User: The target is a Bacillus group-specific protein, possibly a single domain of it: MDAMLEKVKLKKKLEYLSTIAKENHELKESVKALSQTVKDLTVKVDLLSKQVSSSYSADNILGTLEDALTRIREYELMEDE

The starting design is this 66-residue minibinder: MKEEARRTAADKSLSYYRRGAALGRMARWAVANRKSLSTIETILYAAMRVARDAIRAMERGEPGNN

Predicted starting complex, target first:
Amino acid sequence: MDAMLEKVKLKKKLEYLSTIAKENHELKESVKALSQTVKDLTVKVDLLSKQVSSSYSADNILGTLEDALTRIREYELMEDE
Amino acid sequence: MKEEARRTAADKSLSYYRRGAALGRMARWAVANRKSLSTIETILYAAMRVARDAIRAMERGEPGNN
Repeated sequence: MDAMLEKVKLKKKLEYLSTIAKENHELKESVKALSQTVKDLTVKVDLLSKQVSSSYSADNILGTLEDALTRIREYELMEDE
Repeated sequence: MKEEARRTAADKSLSYYRRGAALGRMARWAVANRKSLSTIETILYAAMRVARDAIRAMERGEPGNN
């Protein structure tokens, strides 16, 4: 068995594992970002419950919700095979 | 409107995004048509619950020990 060929096989395996580690990190960062967006939204809606809100306040809340939905869509598209 | 929002949030035949998107459209429609704050809040809380459920699903799919 060619020693050069075994070295190439090992190198490809290490590159594959490195790719998986990077993807795992990116997924964790995506979860963290979505979690923060939902926390912000929760605070805004709680404030709405405690006061008579204006229409521009509702637009800000809706925009935050749509950002969260965009992040969910991106994750679910990654899952679609 | 409130009952429709609750049904949509609980509709497990829809993905989290599809549940959330339907609720987002309801919320925008409710704002545009000047529905009560109670109605808008109900729709928004339903959407927030869907988003929280999506986060839990992502955490289970992401940090698995497989």

Where do they meet?

Advisor: The binder's second and third helices lie against a largely helical target surface. It offers hydrophobic side chains, including Leu34, Val38, Leu41, Val45, Leu48, Leu62, Leu65 and Leu69, alongside polar Thr42, Ser49 and Glu76. All structures and effects on binding here are computed estimates, not measurements.

User: What does A21M/A47V do?

Advisor: It is predicted to weaken binding, so the starting design remains the parent. Binder Ala47, in helix 3, rests against target Leu65, while Ala21, in helix 2, grazes target Leu69. Larger side chains may crowd this patch, but the mutant cannot be placed reliably.

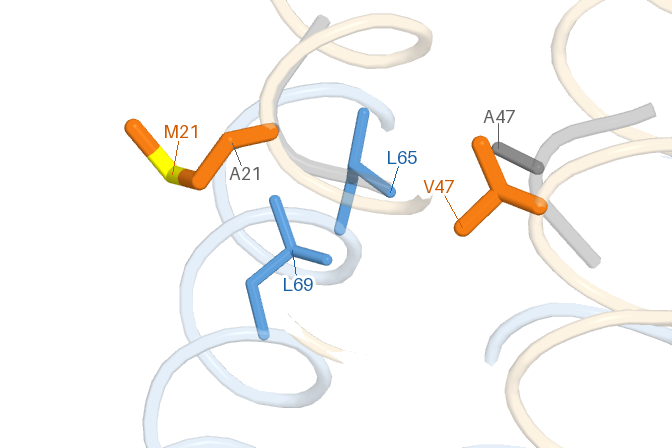
A47V and A21M beside target Leu65 and Leu69, with old side chains gray, new ones orange and target residues blue. These views use one predicted model apiece and draw its polar contacts as dashes; the text goes by what most predictions agree on, which may be fewer bonds.

User: And M48I?

Advisor: This is a predicted gain and becomes the parent. In helix 3, binder Met48 lies against target Leu41, Thr42 and Val45, and isoleucine keeps Leu41 and Val45. Its compact, less flexible side chain plausibly fits this hydrophobic patch better.

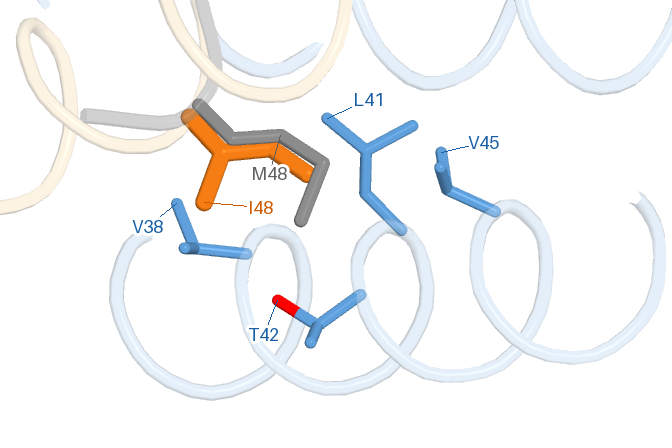
M48I among target Val38, Leu41, Thr42 and Val45.

User: How does R28G/I48W fare?

Advisor: It is a far poorer predicted binder, with no dependable placement. Glycine removes the helix 2 arginine that forms salt bridges with target Asp59 and Glu66 and leans on Leu62. Tryptophan may also overfill the space binder Ile48 occupies. Either substitution could be responsible.

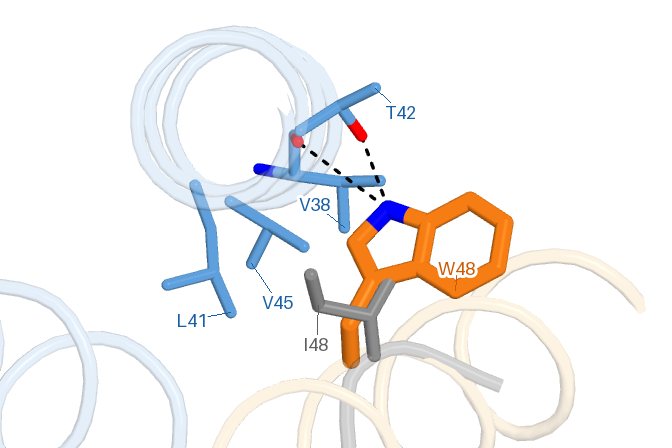
I48W with target Val38, Leu41, Thr42 and Val45.

User: What about L37F/L44A?

Advisor: The predicted loss is large. In the parent's helix 3, Leu37 meets target Leu48 and Gln51, and Leu44 covers target Val45 and Ile61. Alanine probably leaves a hollow and phenylalanine may fit awkwardly, though the mutant's position is too uncertain to tell.

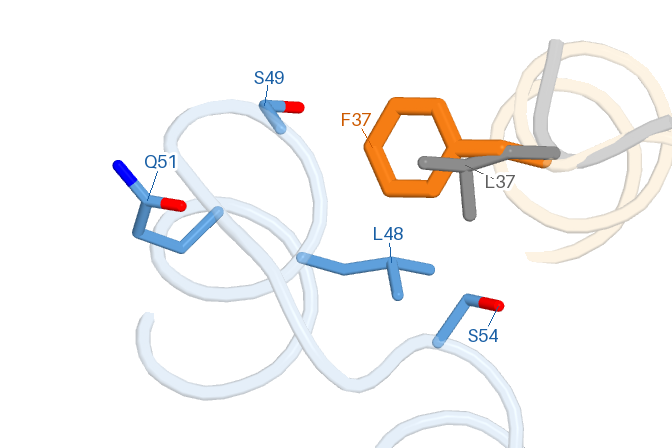
L37F near target Leu48, Ser49, Gln51 and Ser54.

User: And E41Q/A51S?

Advisor: The pair is predicted to strengthen binding, and both helix 3 substitutions carry forward. Binder Glu41 hydrogen-bonds to target Ser49, whereas neutral glutamine bonds to the target's Val45 backbone and lies against Leu48 and Ser49. Binder Ser51, like the alanine, only brushes target Val38 and Ile72, now also Ala68. Shedding a charge beside hydrophobic residues may help, but neither substitution is isolated.

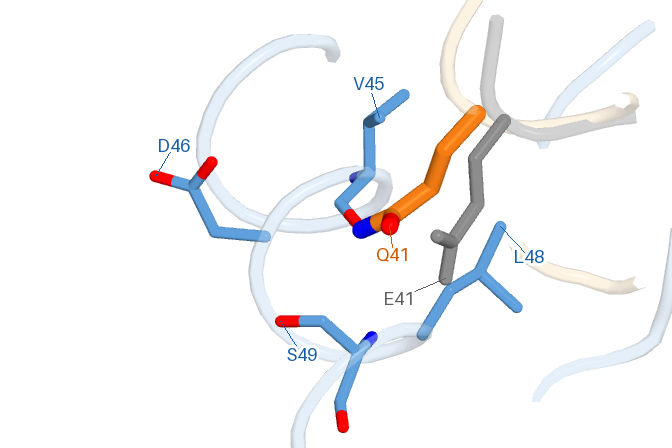
E41Q beside target Val45, Asp46, Leu48 and Ser49.

User: What happens with L37Q/Q41V?

Advisor: It is a better predicted binder and the new parent. Binder Leu37 only skims target Leu48 and Gln51, while glutamine rests on Leu48 and hydrogen-bonds to its backbone. Binder Val41 gives up the bond to target Val45 but keeps Leu48 and Ser49. Exchanging the polar and hydrophobic positions may suit this surface.

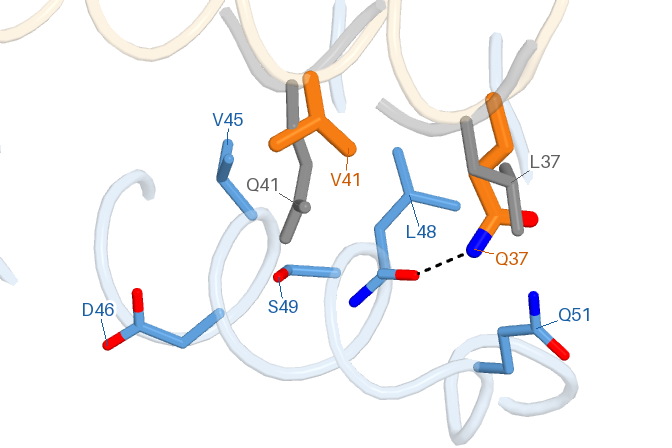
Q41V and L37Q with target Val45, Leu48, Ser49 and Gln51.

User: And R28W/A47P?

Advisor: Predicted binding weakens greatly, and no trustworthy arrangement emerges. Tryptophan cannot reproduce binder Arg28's salt bridges to target Asp59 and Glu66. Proline, lacking a backbone amide hydrogen, probably distorts helix 3 where it meets target Leu65.

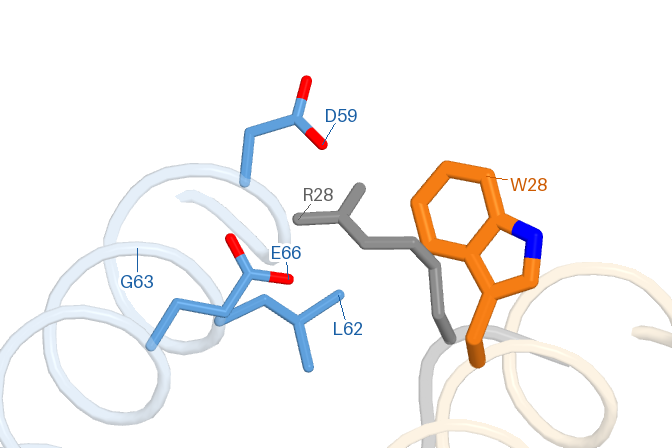
R28W laid onto the earlier design's pose, near target Asp59, Leu62 and Glu66.

User: What does L44I/I55Y give?

Advisor: A large predicted loss. Binder Ile44 keeps target Val45 and Ile61 and adds Leu62. Further along helix 3, Tyr55 retains target Leu34 and Ser35 but trades Val38 for Val31. Binder Tyr45 also loses its hydrogen bond to target Asp46, so the altered shapes may unsettle the helix's fit.

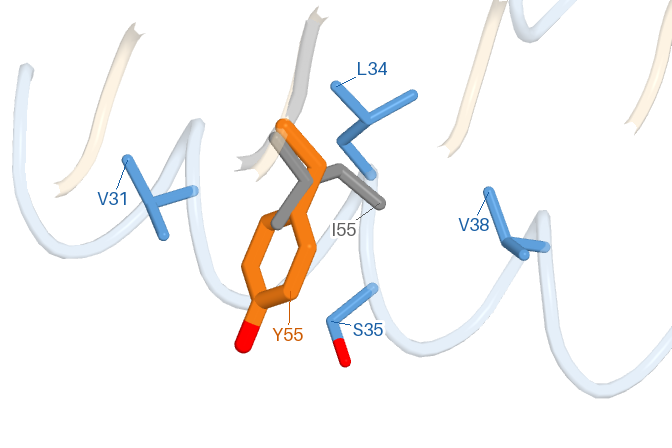
I55Y among target Val31, Leu34, Ser35 and Val38.

User: How about E62D?

Advisor: Predicted binding is essentially unchanged, and the parent stays. Binder Glu62, in a loop, touches target Leu27, while the shorter aspartate just reaches target Asn24 and Lys28. That peripheral contact seems dispensable.

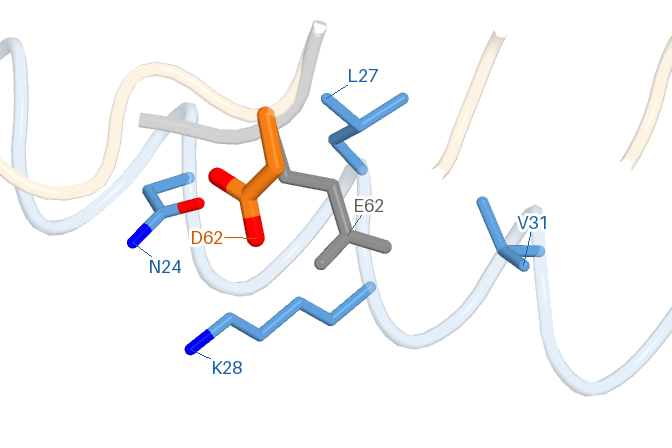
E62D near target Asn24, Leu27, Lys28 and Val31.

User: And Q37L?

Advisor: This is a poorer predicted binder. The hydrogen bond to the target's Leu48 backbone disappears, and the binder sits differently, with its Leu37 against target Asn24, Leu27, Lys28 and Tyr75. Glutamine may help fix the placement in this parent, although earlier parents hold the original site with leucine.

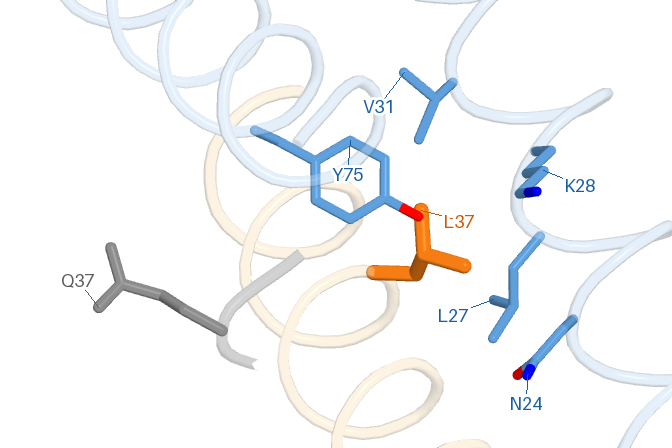
Q37L with the old binder laid onto the new pose, near target Asn24, Leu27, Lys28 and Tyr75.

User: What about I40L/A47L?

Advisor: It is predicted to weaken binding sharply. In helix 3, Leu40 meets target Leu48 more fully than isoleucine does, and Leu47 keeps alanine's contact with target Leu65. These contacts do not explain the loss, though crowding at binder position 47 is possible.

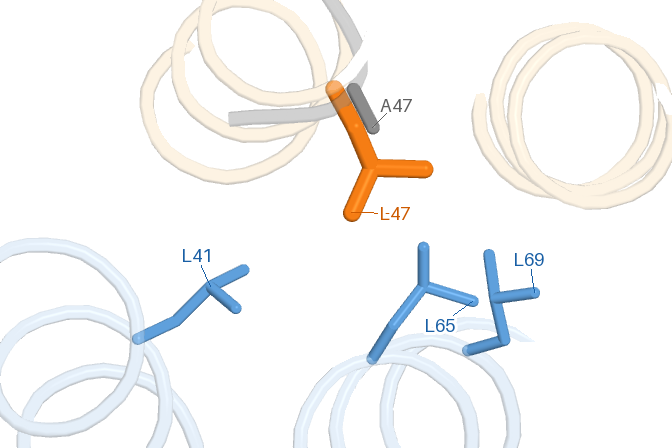
A47L beside target Leu41, Leu65 and Leu69.

User: And I48T/P63L?

Advisor: The result is a predicted loss. Binder Ile48 nestles against target Leu41, Thr42 and Val45, which the smaller, polar threonine scarcely reaches. Leucine at loop position 63 drops proline's contact with target Asn24. Reduced hydrophobic burial at binder position 48 seems the likelier cause.

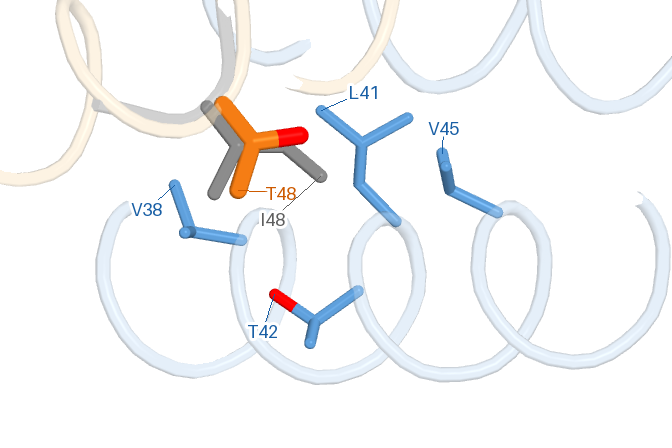
I48T among target Val38, Leu41, Thr42 and Val45.

User: How does T8V/S51H do?

Advisor: It is predicted to weaken binding. Binder position 8, in helix 1, has no lasting target contact either way. His51 replaces serine's light touch with packing against target Leu65, Ala68, Leu69 and Ile72, plus a hydrogen bond to Leu65's backbone. However, binder Ala47 loses target Leu65 and binder Ile48 loses Thr42, suggesting that the ring displaces its neighbours.

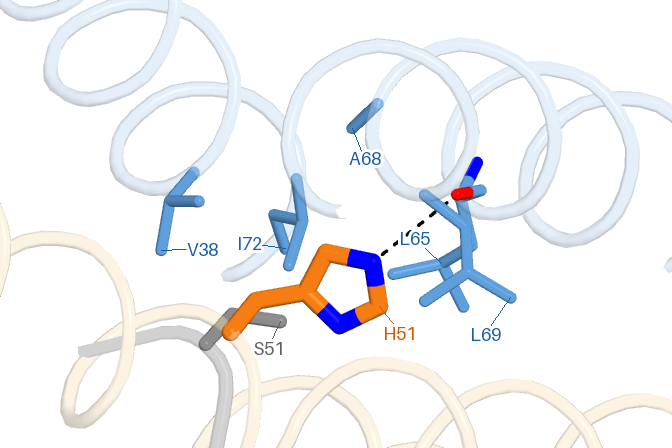
S51H with target Leu65, Ala68, Leu69 and Ile72.

User: And P63N?

Advisor: There is no appreciable predicted change, so proline stays. Asparagine loses the binder loop's contact with target Asn24, which apparently matters little.

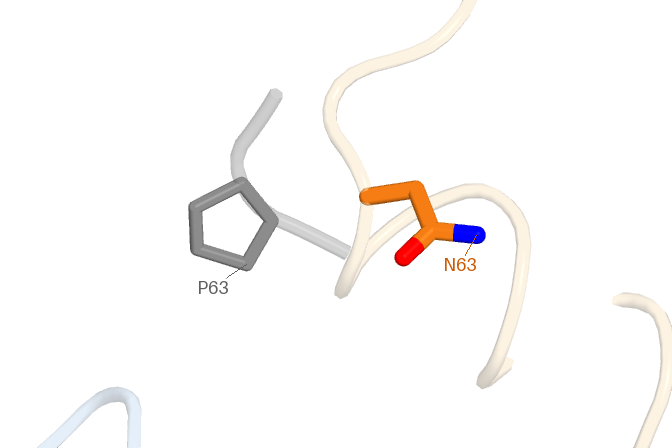
P63N with the old binder laid onto the new pose and no target residue near enough to draw.

User: What does Y17Q do?

Advisor: It brings a large predicted loss. Binder Tyr17, in helix 2, lies across target Leu69 and Arg73. Glutamine keeps Arg73 and the backbone hydrogen bond to target Glu76 but loses Leu69, suggesting that the ring's hydrophobic cover matters.

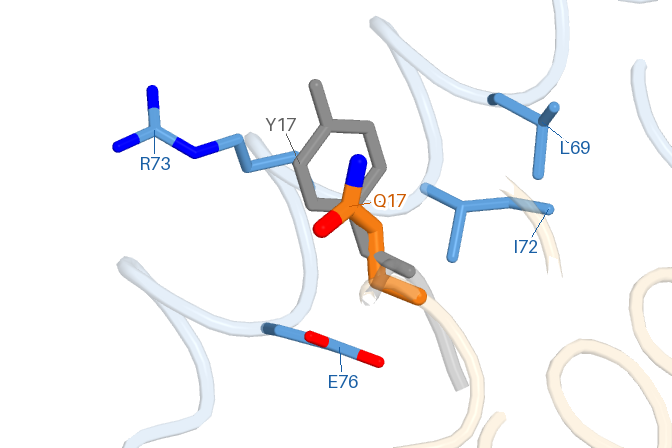
Y17Q beside target Leu69, Ile72, Arg73 and Glu76.

User: And V31I/S38D?

Advisor: This mutant is a predicted gain and becomes the parent. In helix 2, binder Val31 touches target Ala58, and the larger isoleucine also reaches Leu62. Binder position 38, in helix 3, has no persistent target contact as either residue. Fuller packing may outweigh binder Arg28's lost salt bridge to target Asp59, though Asp38 could contribute indirectly.

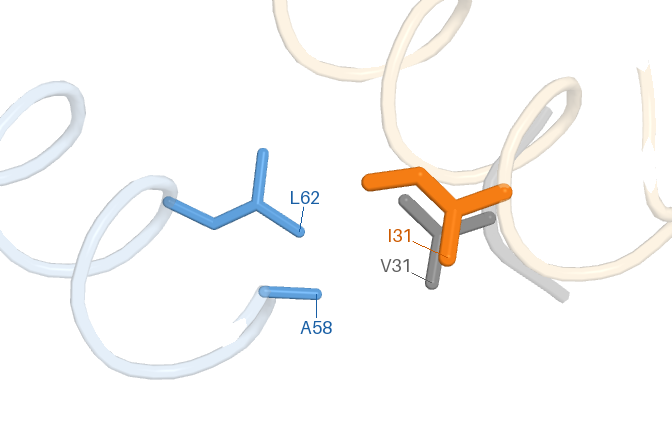
V31I beside target Ala58 and Leu62.

User: What about Y17W/Y45R?

Advisor: It is a much poorer predicted binder. Binder Trp17 preserves tyrosine's contacts. In helix 3, Arg45 keeps target Val45, turns a hydrogen bond with Asp46 into a salt bridge and bonds to Ser49. Yet binder Ile48 and Arg52 both lose target Thr42, so accommodating the new side chains may disturb the central fit.

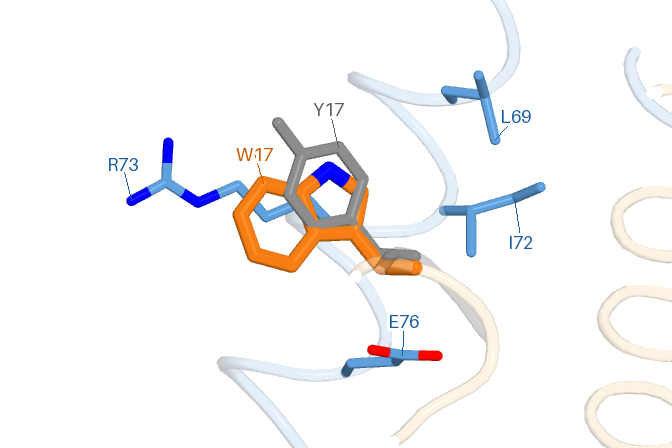
Y17W with target Leu69, Ile72, Arg73 and Glu76.

User: And V41I/I48Y?

Advisor: Predicted binding falls steeply, with no reliable placement. Binder Val41 sits against target Leu48 and Ser49, where isoleucine adds little bulk. Tyrosine is the stronger suspect, as its ring may not fit binder Ile48's place against target Leu41, Thr42 and Val45.

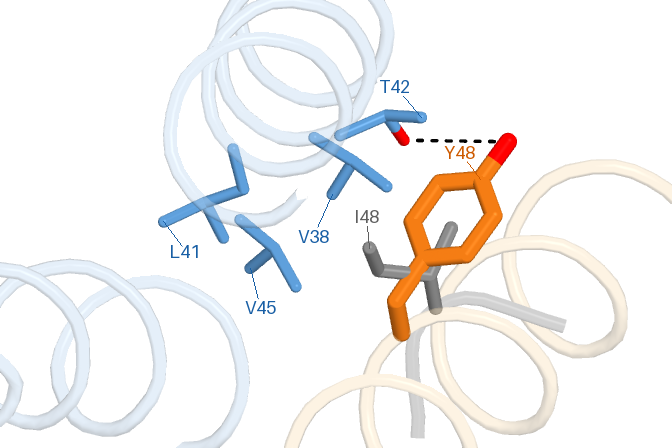
I48Y among target Val38, Leu41, Thr42 and Val45.

User: Which design ranks highest overall?

Advisor: The one carrying V31I/L37Q/S38D/E41V/M48I/A51S, a far better predicted binder than the start, with a confidently modelled interface: MKEEARRTAADKSLSYYRRGAALGRMARWAIANRKSQDTIVTILYAAIRVSRDAIRAMERGEPGNN

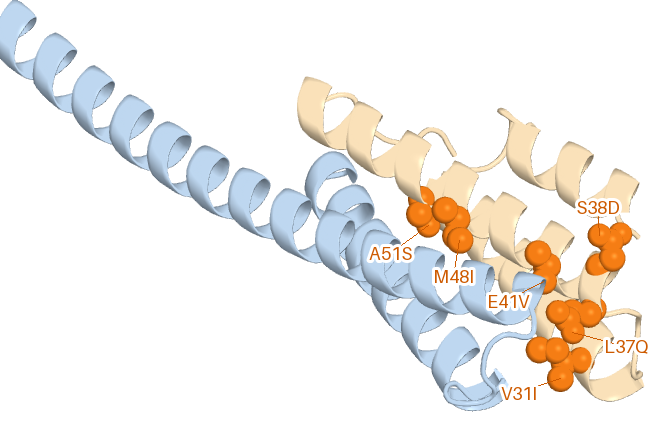
The whole final complex, with the target pale blue, the binder pale orange and side chains differing from the start as orange spheres.

User: What does this target want from a binder?

Advisor: The predictions favor closely fitted hydrophobic side chains. Single substitutions give the clearest support to binder Ile48 against target Leu41 and Val45, binder Tyr17 over target Leu69, and polar binder Gln37 bonding to the target's Leu48 backbone. Paired substitutions suggest medium aliphatic residues at binder positions 31, 41, 44 and 55, small ones at 47 and 51, and keeping Arg28 and Tyr45. Binder loop positions 62 and 63 appear more tolerant.

With the caution that paired substitutions share the blame, the predictions disfavor aromatic or small polar residues at binder position 48, extra bulk or proline at 47, and trimming Leu44. Added contacts seem of little use when they cost neighbouring side chains their fit.